The target was a carboxypeptidase regulatory-like domain-containing protein from Pseudomonadota. The site was a stretch of beta strands and adjoining loops, mixing hydrophobic and charged side chains, and the binder was a 117-residue nanobody. All structures and binding effects described here came from computation rather than measurement.

Target sequence: MTAGRRSLACGLAVIIGGLSTPALAHEPILKCVLLDPATVRCRGGYAEGETAQGERLEVIDHADRRLMAGKLGKDGTLTFVRPKGPYYVLFDVGPGHQAIVEHDEISLPRASDRARWVRK

Starting nanobody: QLQLVESGGGLVQAGGSMRLSCAASGFIDNYIMGWHRQAPGKQRELVAKILYGNIYYDDSVKGRFTISRDNTKNTVYLQMNSLKVEDTAVYYCAADDTTDSDEPPYWGQGTQVTVSS

This is the structural model for those sequences.
Amino acid sequence: MTAGRRSLACGLAVIIGGLSTPALAHEPILKCVLLDPATVRCRGGYAEGETAQGERLEVIDHADRRLMAGKLGKDGTLTFVRPKGPYYVLFDVGPGHQAIVEHDEISLPRASDRARWVRK
Amino acid sequence: QLQLVESGGGLVQAGGSMRLSCAASGFIDNYIMGWHRQAPGKQRELVAKILYGNIYYDDSVKGRFTISRDNTKNTVYLQMNSLKVEDTAVYYCAADDTTDSDEPPYWGQGTQVTVSS
């Protein structure tokens, strides 16, 4: 019955938990390109160059329904089928730390950047 | 290593229907599965792709072709209706890993579809 409490036993354990986390290290960066008319590849990362492997991306339509979610692979990328309608890609690593790419920003990579998106 | 084998191609008259199958040697759950085709003298072109509930069709086949997958059978299908002579091509199944492995997409050997007038 004090039903909401079970999870709480932990709430206070972090009195100093707020000590020493480097705020600058967690600013997410997200970039997406089309590999072809049907296929989107997104790369997530952090401003200081830390890997984003294992972090979650979400593909969300303009009615705020989640079309899919997945985890970034070892090279920080996730590949998915381009949705039919308007959408955005969300890389969210905490309150105030989000990167968003809107579908109309996503186009073929420039020729000079193509090698960074197509595997060898 | 994922191996893909297409089947179901052959000769069909214009206006007819045909169903292609692509059998995978392993689980396809996390792969973008697709169909491409290559007509004589032309470059290979995308026909359709599917990942979970998200599907893409090339405009030239939209409304006539249906891609589907059965993950329990590791199989992808292409139902082709209202076939036209210009649909004549070798049809290839492809699989691409969604987590962006360093491996290139996997391709099947292709199956010929010929539409006669």

Numbering runs sequentially along each chain. At the start, binder Ile32 in CDR1 rested on target Thr79, Phe80 and Val81. In CDR2, Leu51, Tyr52 and Asn54 together covered target Met68, Phe80 and Val81, while Tyr56 lay against target Pro37 and Ala38. Binder Lys49 formed a salt bridge with target Asp36 and a hydrogen bond to target Thr39. In CDR3, Thr98 paired backbone to backbone with target Thr79.

## Mutant 1: positions 56 and 101

Swapping tyrosine 56 to threonine and serine 101 to asparagine was predicted to impair engagement severely. Binder Tyr56 had covered target Pro37 and Ala38, and binder Ser101 had made a backbone hydrogen bond with target Arg119. The mutant could not be placed reliably, so its new contacts were unknown.

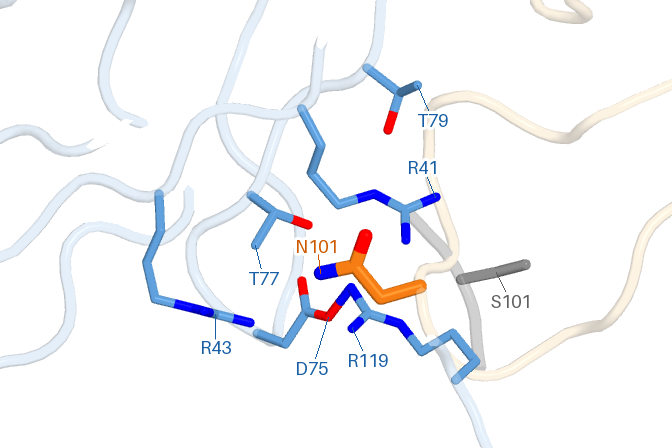
Serine 101 to asparagine, overlaid on the earlier pose near target Arg41, Asp75 and Arg119, with the old side chain gray, the new orange and target residues blue. The close-ups each come from a single predicted structure, whose polar contacts are dashed; the text counts only contacts that most of the models share.

## Mutant 2: position 56

With tyrosine 56 to asparagine alone, the nanobody was modelled to bind far less strongly than the running best. Again no dependable arrangement emerged. Aromatic rings stack well on proline, so the small amide probably could not replace the ring against target Pro37 and Ala38.

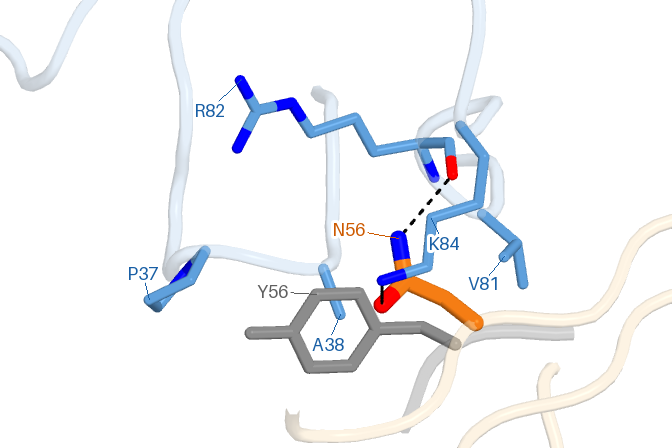
Tyrosine 56 to asparagine, beside target Pro37 and Ala38.

## Mutant 3: positions 54 and 100

The predicted outcome for asparagine 54 to tyrosine with aspartate 100 to histidine was a loss. Binder Tyr54 kept the contact with target Val81 and added target Leu67. Where binder Asp100 had made a backbone hydrogen bond with target Arg119, histidine bonded to target Arg41, Thr79 and Arg119. The richer contacts did not explain the setback.

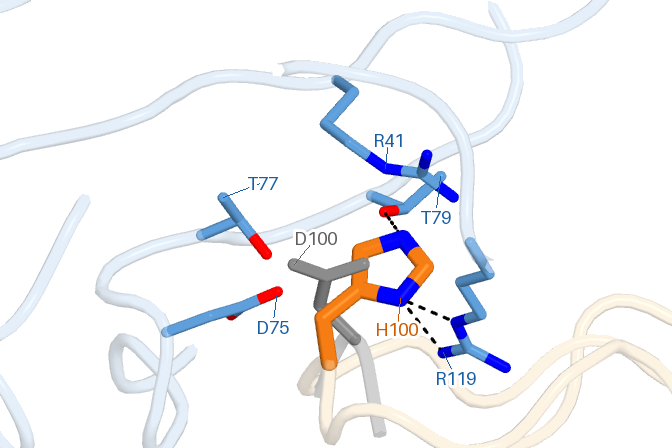
Aspartate 100 to histidine, among target Arg41, Thr79 and Arg119.

## Mutant 4: positions 32 and 97

Taking on isoleucine 32 to valine and aspartate 97 to serine was expected to enhance engagement, and this became the running best. Binder Val32 stayed on target Thr79 and Phe80 but gave up target Val81. Binder Ser97 made a backbone hydrogen bond with target Arg119, where aspartate had lacked a stable partner.

Nearby, binder Asp96 gained a salt bridge to target Arg41, and binder Asp102 no longer sat close to target Asp75. A less acidic CDR3 may have settled more comfortably, though neither swap was tested alone.

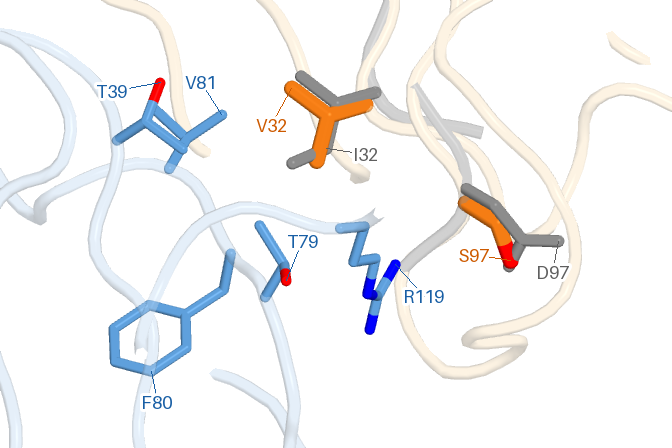
Isoleucine 32 to valine and aspartate 97 to serine, with target Thr79, Phe80, Val81 and Arg119.

## Mutant 5: positions 51 and 96

The mutant combining leucine 51 to alanine and aspartate 96 to serine was computed to bind much more weakly than the running best, and had no convincing placement. Binder Leu51 had lain on target Phe80 and Val81, while binder Asp96 had paired with target Arg41 and Arg119. Hydrophobic cover and charge went together, so their effects could not be separated.

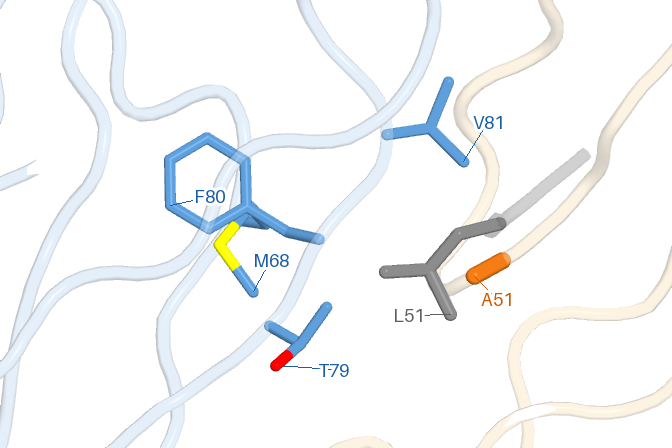
Leucine 51 to alanine, facing target Met68, Phe80 and Val81.

## Mutant 6: positions 52 and 99

Tyrosine 52 to leucine with threonine 99 to tyrosine gave a large predicted loss. Binder Tyr52 had rested on target Met68, which leucine only grazed. Binder Tyr99, like the threonine, merely brushed the region around target Gly73 and Thr77. Either the lost packing or the added bulk could have been responsible.

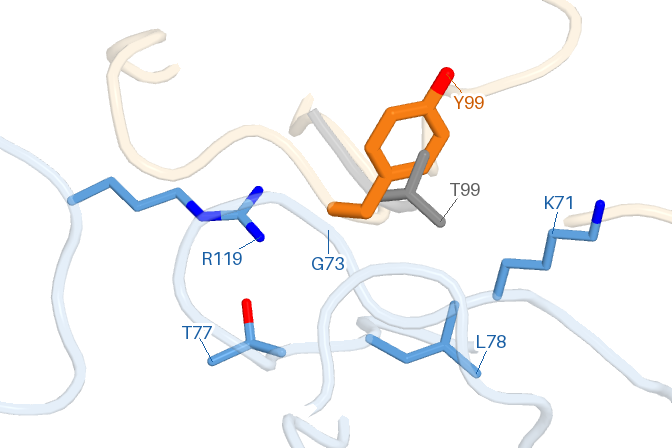
Threonine 99 to tyrosine, near target Lys71, Gly73 and Thr77.

## Mutant 7: position 96

Changing aspartate 96 to leucine was predicted to enhance engagement greatly, and the swap was carried forward. The binder surrendered salt bridges to target Arg41 and Arg119 for light contact with target Leu35, Thr39, Arg41 and Thr79. Meanwhile binder Ser101 settled against target Arg41, and binder Asp102 moved its salt bridge from target Lys74 to target Arg119.

Leucine's own contacts seemed too slight for such a gain. Possibly the aspartate had cost more to strip of water than its salt bridges repaid, or leucine let the loop sit better.

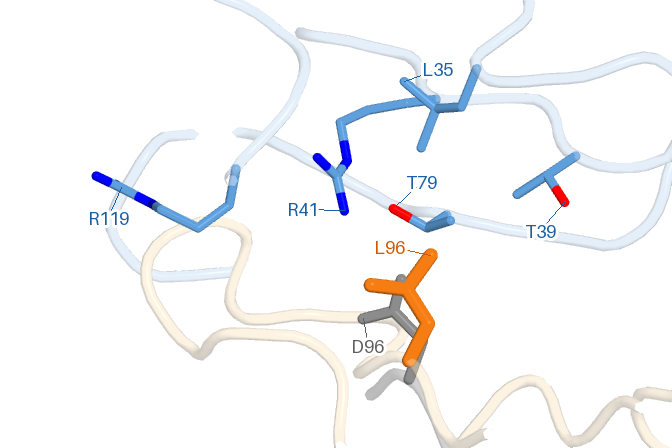
Aspartate 96 to leucine, among target Leu35, Thr39, Arg41, Thr79 and Arg119.

## Mutant 8: positions 50 and 101

With isoleucine 50 to leucine and serine 101 to methionine, modelled binding was about as strong as in the running best. Binder residue 50 only skimmed target Val81 either way. Binder Met101 kept serine's partners, target Arg41 and Asp75, and extended to target Arg116, Trp117 and Val118 without net benefit. Neither swap was kept.

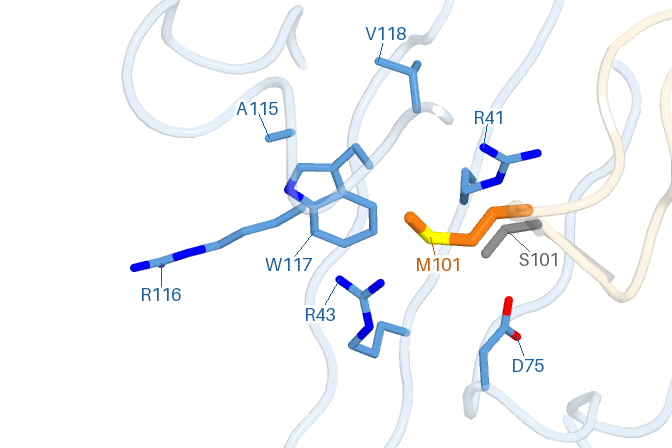
Serine 101 to methionine, with target Arg41, Asp75 and Trp117.

## Mutant 9: positions 99 and 101

The computed outcome for threonine 99 to glycine with serine 101 to alanine was a wash, leaving the running best unchanged. Binder residue 99 remained a glancing contact around target Gly73. Binder Ala101 still leaned on target Arg41 and held target Asp75 through a backbone hydrogen bond, suggesting that the serine hydroxyl was dispensable.

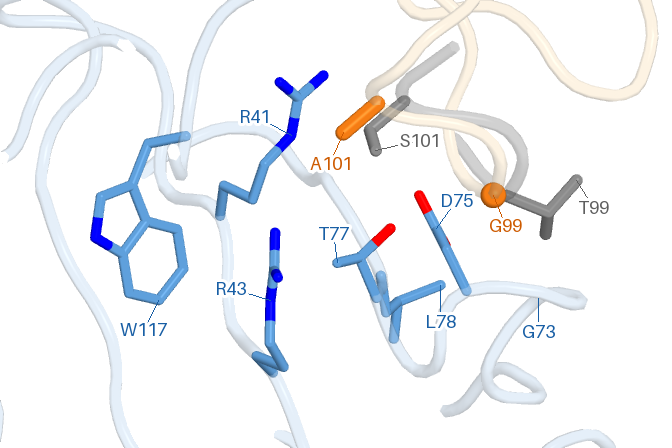
Threonine 99 to glycine and serine 101 to alanine, near target Arg41, Gly73 and Asp75.

## Mutant 10: positions 97 and 98

Swapping serine 97 to glutamate and threonine 98 to serine was expected to preserve engagement, and the pair was not retained. Binder residue 97 stayed at the fringe of target Arg41 and Thr79. Binder Ser98 kept threonine's packing and main-chain hydrogen bond with target Thr79, so the missing methyl apparently mattered little.

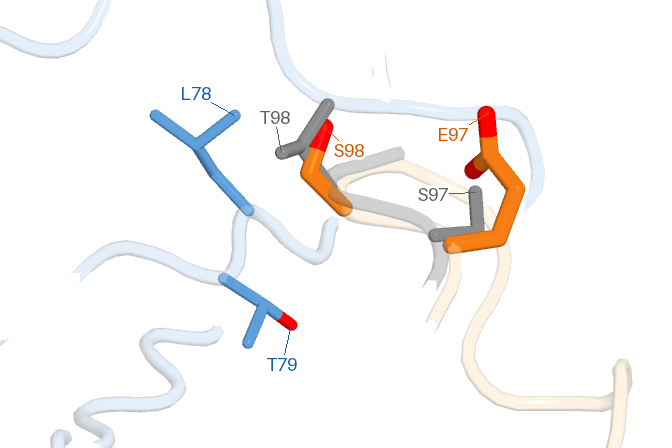
Serine 97 to glutamate and threonine 98 to serine, beside target Leu78 and Thr79.

## Mutant 11: positions 53 and 101

The mutant carrying glycine 53 to glutamate and serine 101 to alanine was predicted to bind more strongly than the running best, and replaced it. Binder residue 53 had no lasting target contact before or after. Binder Ala101 retained serine's partners, target Arg41 and Asp75, the latter through a backbone bond.

These contacts did not explain the gain. Alanine had also appeared in the neutral mutant 9, but with a different companion, so neither swap could take sole credit.

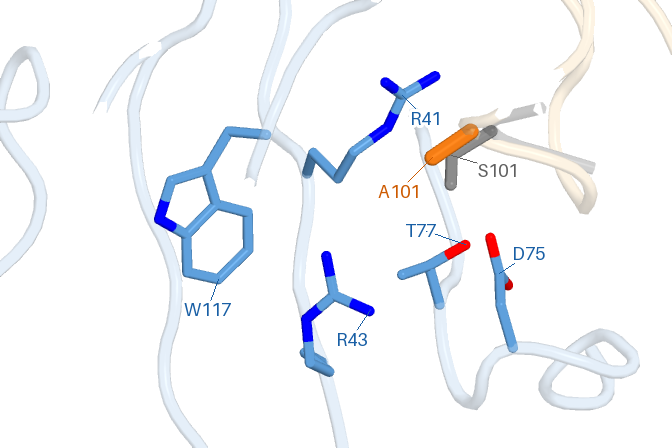
Serine 101 to alanine, near target Arg41 and Asp75.

## Mutant 12: positions 97 and 105

For serine 97 to alanine with proline 105 to methionine, the computed result was a heavy loss, with no trustworthy binding geometry. Binder Ser97 had made a backbone hydrogen bond with target Arg41, and binder Pro105 had scarcely reached target Arg119. Losing the hydroxyl or proline's rigidity may have unsettled CDR3.

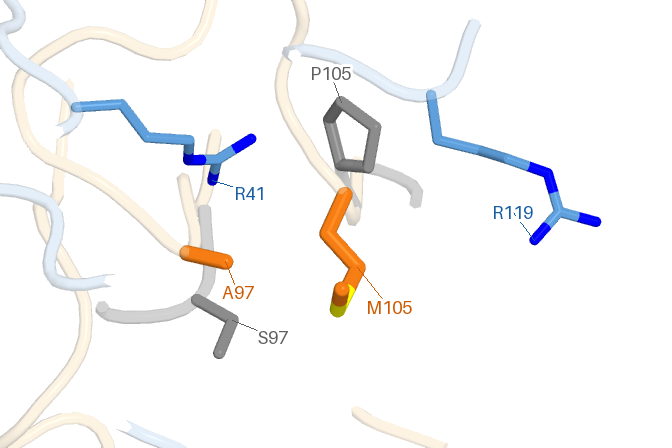
Serine 97 to alanine and proline 105 to methionine, overlaid on the earlier pose near target Arg41 and Arg119.

## Mutant 13: position 104

Changing proline 104 to glycine was predicted to leave engagement much as it was, and proline stayed. Its faint contact with target Arg119 and Lys120 vanished, while binder Leu96 came to rest on target Thr79. This proline seemed to contribute little.

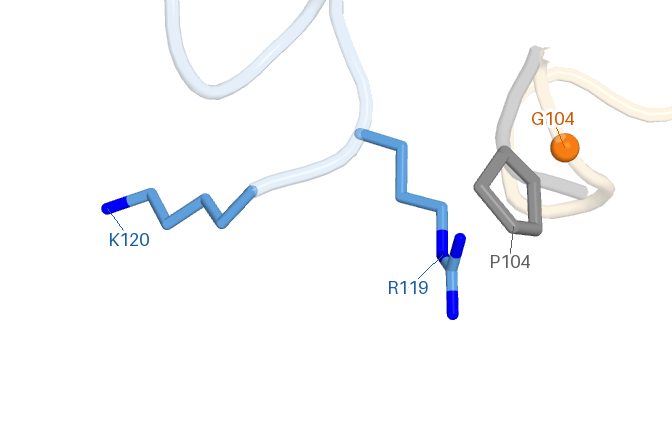
Proline 104 to glycine, beside target Arg119 and Lys120.

## Mutant 14: positions 54 and 101

With asparagine 54 to lysine and alanine 101 to tryptophan, expected binding fell far below the running best. Binder Asn54 had touched target Val81, and binder Ala101 had sat against target Arg41 and Asp75. The indole may not have fitted, but without a reliable model the lysine remained equally suspect.

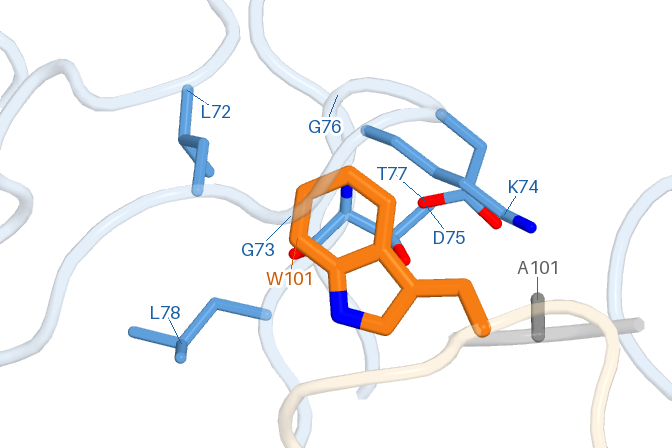
Alanine 101 to tryptophan, overlaid on the earlier pose near target Lys74, Asp75 and Thr77.

## Mutant 15: positions 101 and 104

Alanine 101 to leucine with proline 104 to phenylalanine came out as a large predicted loss. Binder Leu101 spread over target Arg41, Asp75, Trp117 and Arg119 but lacked alanine's backbone bond with target Asp75. Binder Phe104 pressed on target Arg119 and Lys120, which proline had only brushed. The missing bond may have mattered, since the tolerated methionine at 101 had kept it.

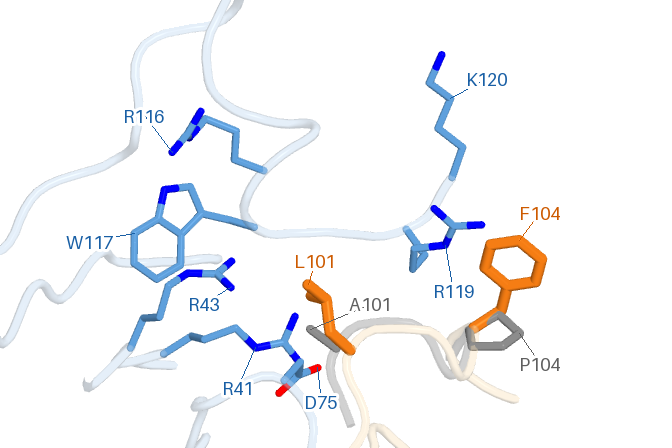
Alanine 101 to leucine and proline 104 to phenylalanine, with target Arg41, Asp75, Arg119 and Lys120.

## Mutant 16: positions 54 and 97

Taking on asparagine 54 to phenylalanine and serine 97 to threonine was modelled to preserve engagement, and the running best stood. Binder Phe54 widened the contact from target Val81 to include target Leu67 and Met68, and binder Thr97 kept the backbone bond with target Arg41. Binder Val32 lost its packing against target Thr79, perhaps offsetting the added cover.

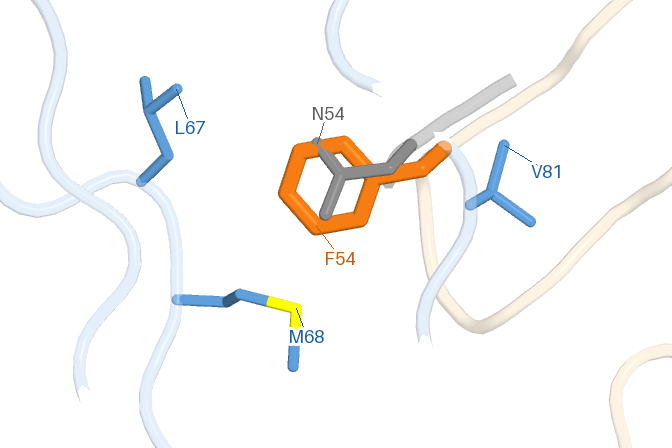
Asparagine 54 to phenylalanine, with target Leu67, Met68 and Val81.

## Mutant 17: positions 56 and 98

The mutant with tyrosine 56 to aspartate and threonine 98 to valine was computed to bind far less strongly, and its position on the target was uncertain. Valine could in principle have kept the main-chain bond with target Thr79. Given mutant 2, removing the ring from target Pro37 and Ala38 was the likelier cause.

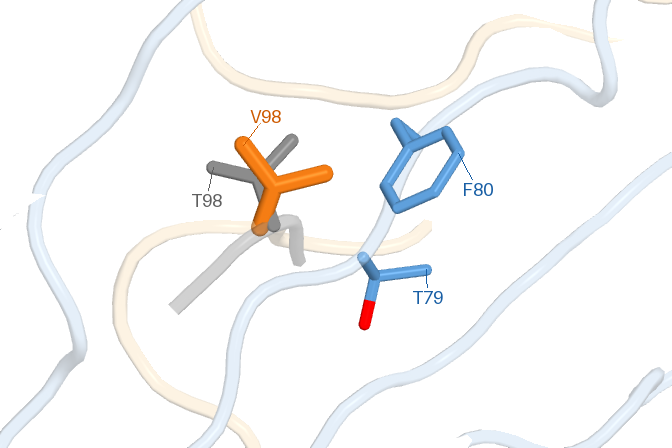
Threonine 98 to valine, overlaid on the earlier pose beside target Thr79 and Phe80.

## Mutant 18: positions 96 and 100

The predicted outcome for leucine 96 to histidine with aspartate 100 to glycine was a steep loss. Binder His96 lost leucine's light contacts around target Leu35 and Thr79, while binder Gly100 removed a negative charge near target Asp75. Any relief was presumably outweighed by a more polar residue at 96, a looser loop, or both.

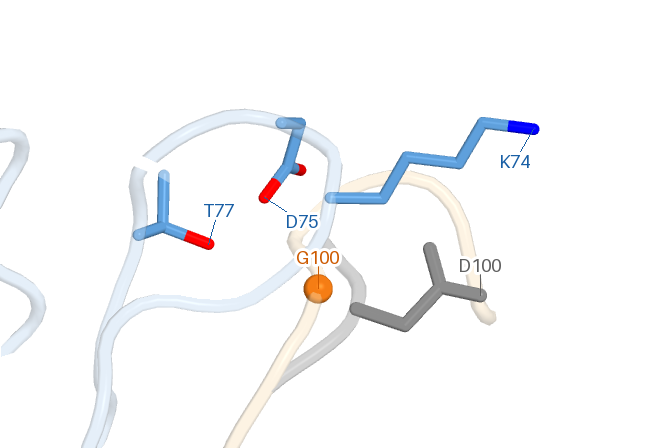
Aspartate 100 to glycine, near target Lys74, Asp75 and Thr77.

## Mutant 19: position 55

Swapping isoleucine 55 to threonine was expected to leave engagement about level, and it was not adopted. Binder Ile55 had grazed target Val81 and Lys84. Threonine brought a backbone hydrogen bond with that lysine, which may simply have replaced a bond to water.

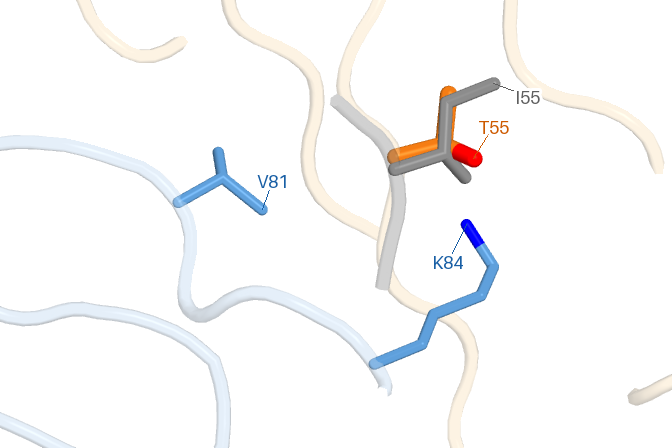
Isoleucine 55 to threonine, beside target Val81 and Lys84.

## The overall best

Mutant 11 was the best design, predicted to bind far better than the start. It carried isoleucine 32 to valine, glycine 53 to glutamate, aspartate 96 to leucine, aspartate 97 to serine and serine 101 to alanine.

Final nanobody: QLQLVESGGGLVQAGGSMRLSCAASGFIDNYVMGWHRQAPGKQRELVAKILYENIYYDDSVKGRFTISRDNTKNTVYLQMNSLKVEDTAVYYCAALSTTDADEPPYWGQGTQVTVSS

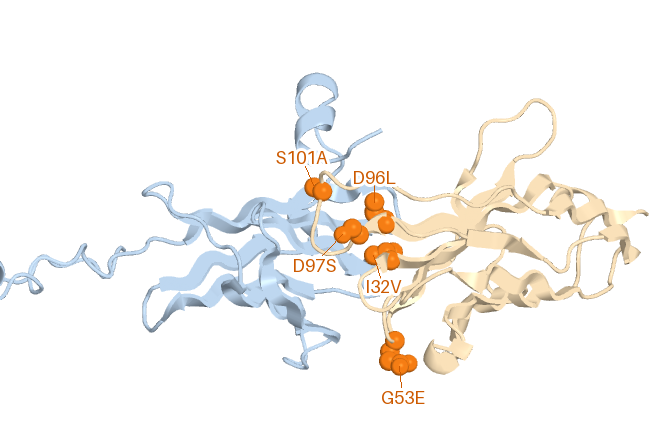
The final complex, with the target pale blue, the binder pale orange and side chains that differ from the start as orange spheres.

## What the target wanted

In CDR2, the predictions favored tyrosine at binder position 56 against target Pro37 and Ala38; every mutant with a small polar residue there fared far worse. The best design also kept binder Lys49 paired with target Asp36, although this was never varied, and aliphatic residues at binder positions 32 and 51 over target Thr79 and Phe80.

In CDR3, the clearest preference was for leucine over aspartate at 96, even beside the target's arginines. The loop held on largely through backbone hydrogen bonds, from binder positions 97, 98 and 101 to target Arg41, Thr79 and Asp75 respectively. Serine or threonine suited 97 and 98, and alanine sufficed at 101.

The predictions argued for caution over shrinking binder Leu51, replacing binder Tyr52 or Pro105, or putting leucine or tryptophan at 101, though each was tested only alongside another swap. They did not reward extra contact for its own sake: larger side chains at binder positions 54, 101 and 104 touched more of the target without improving predicted binding.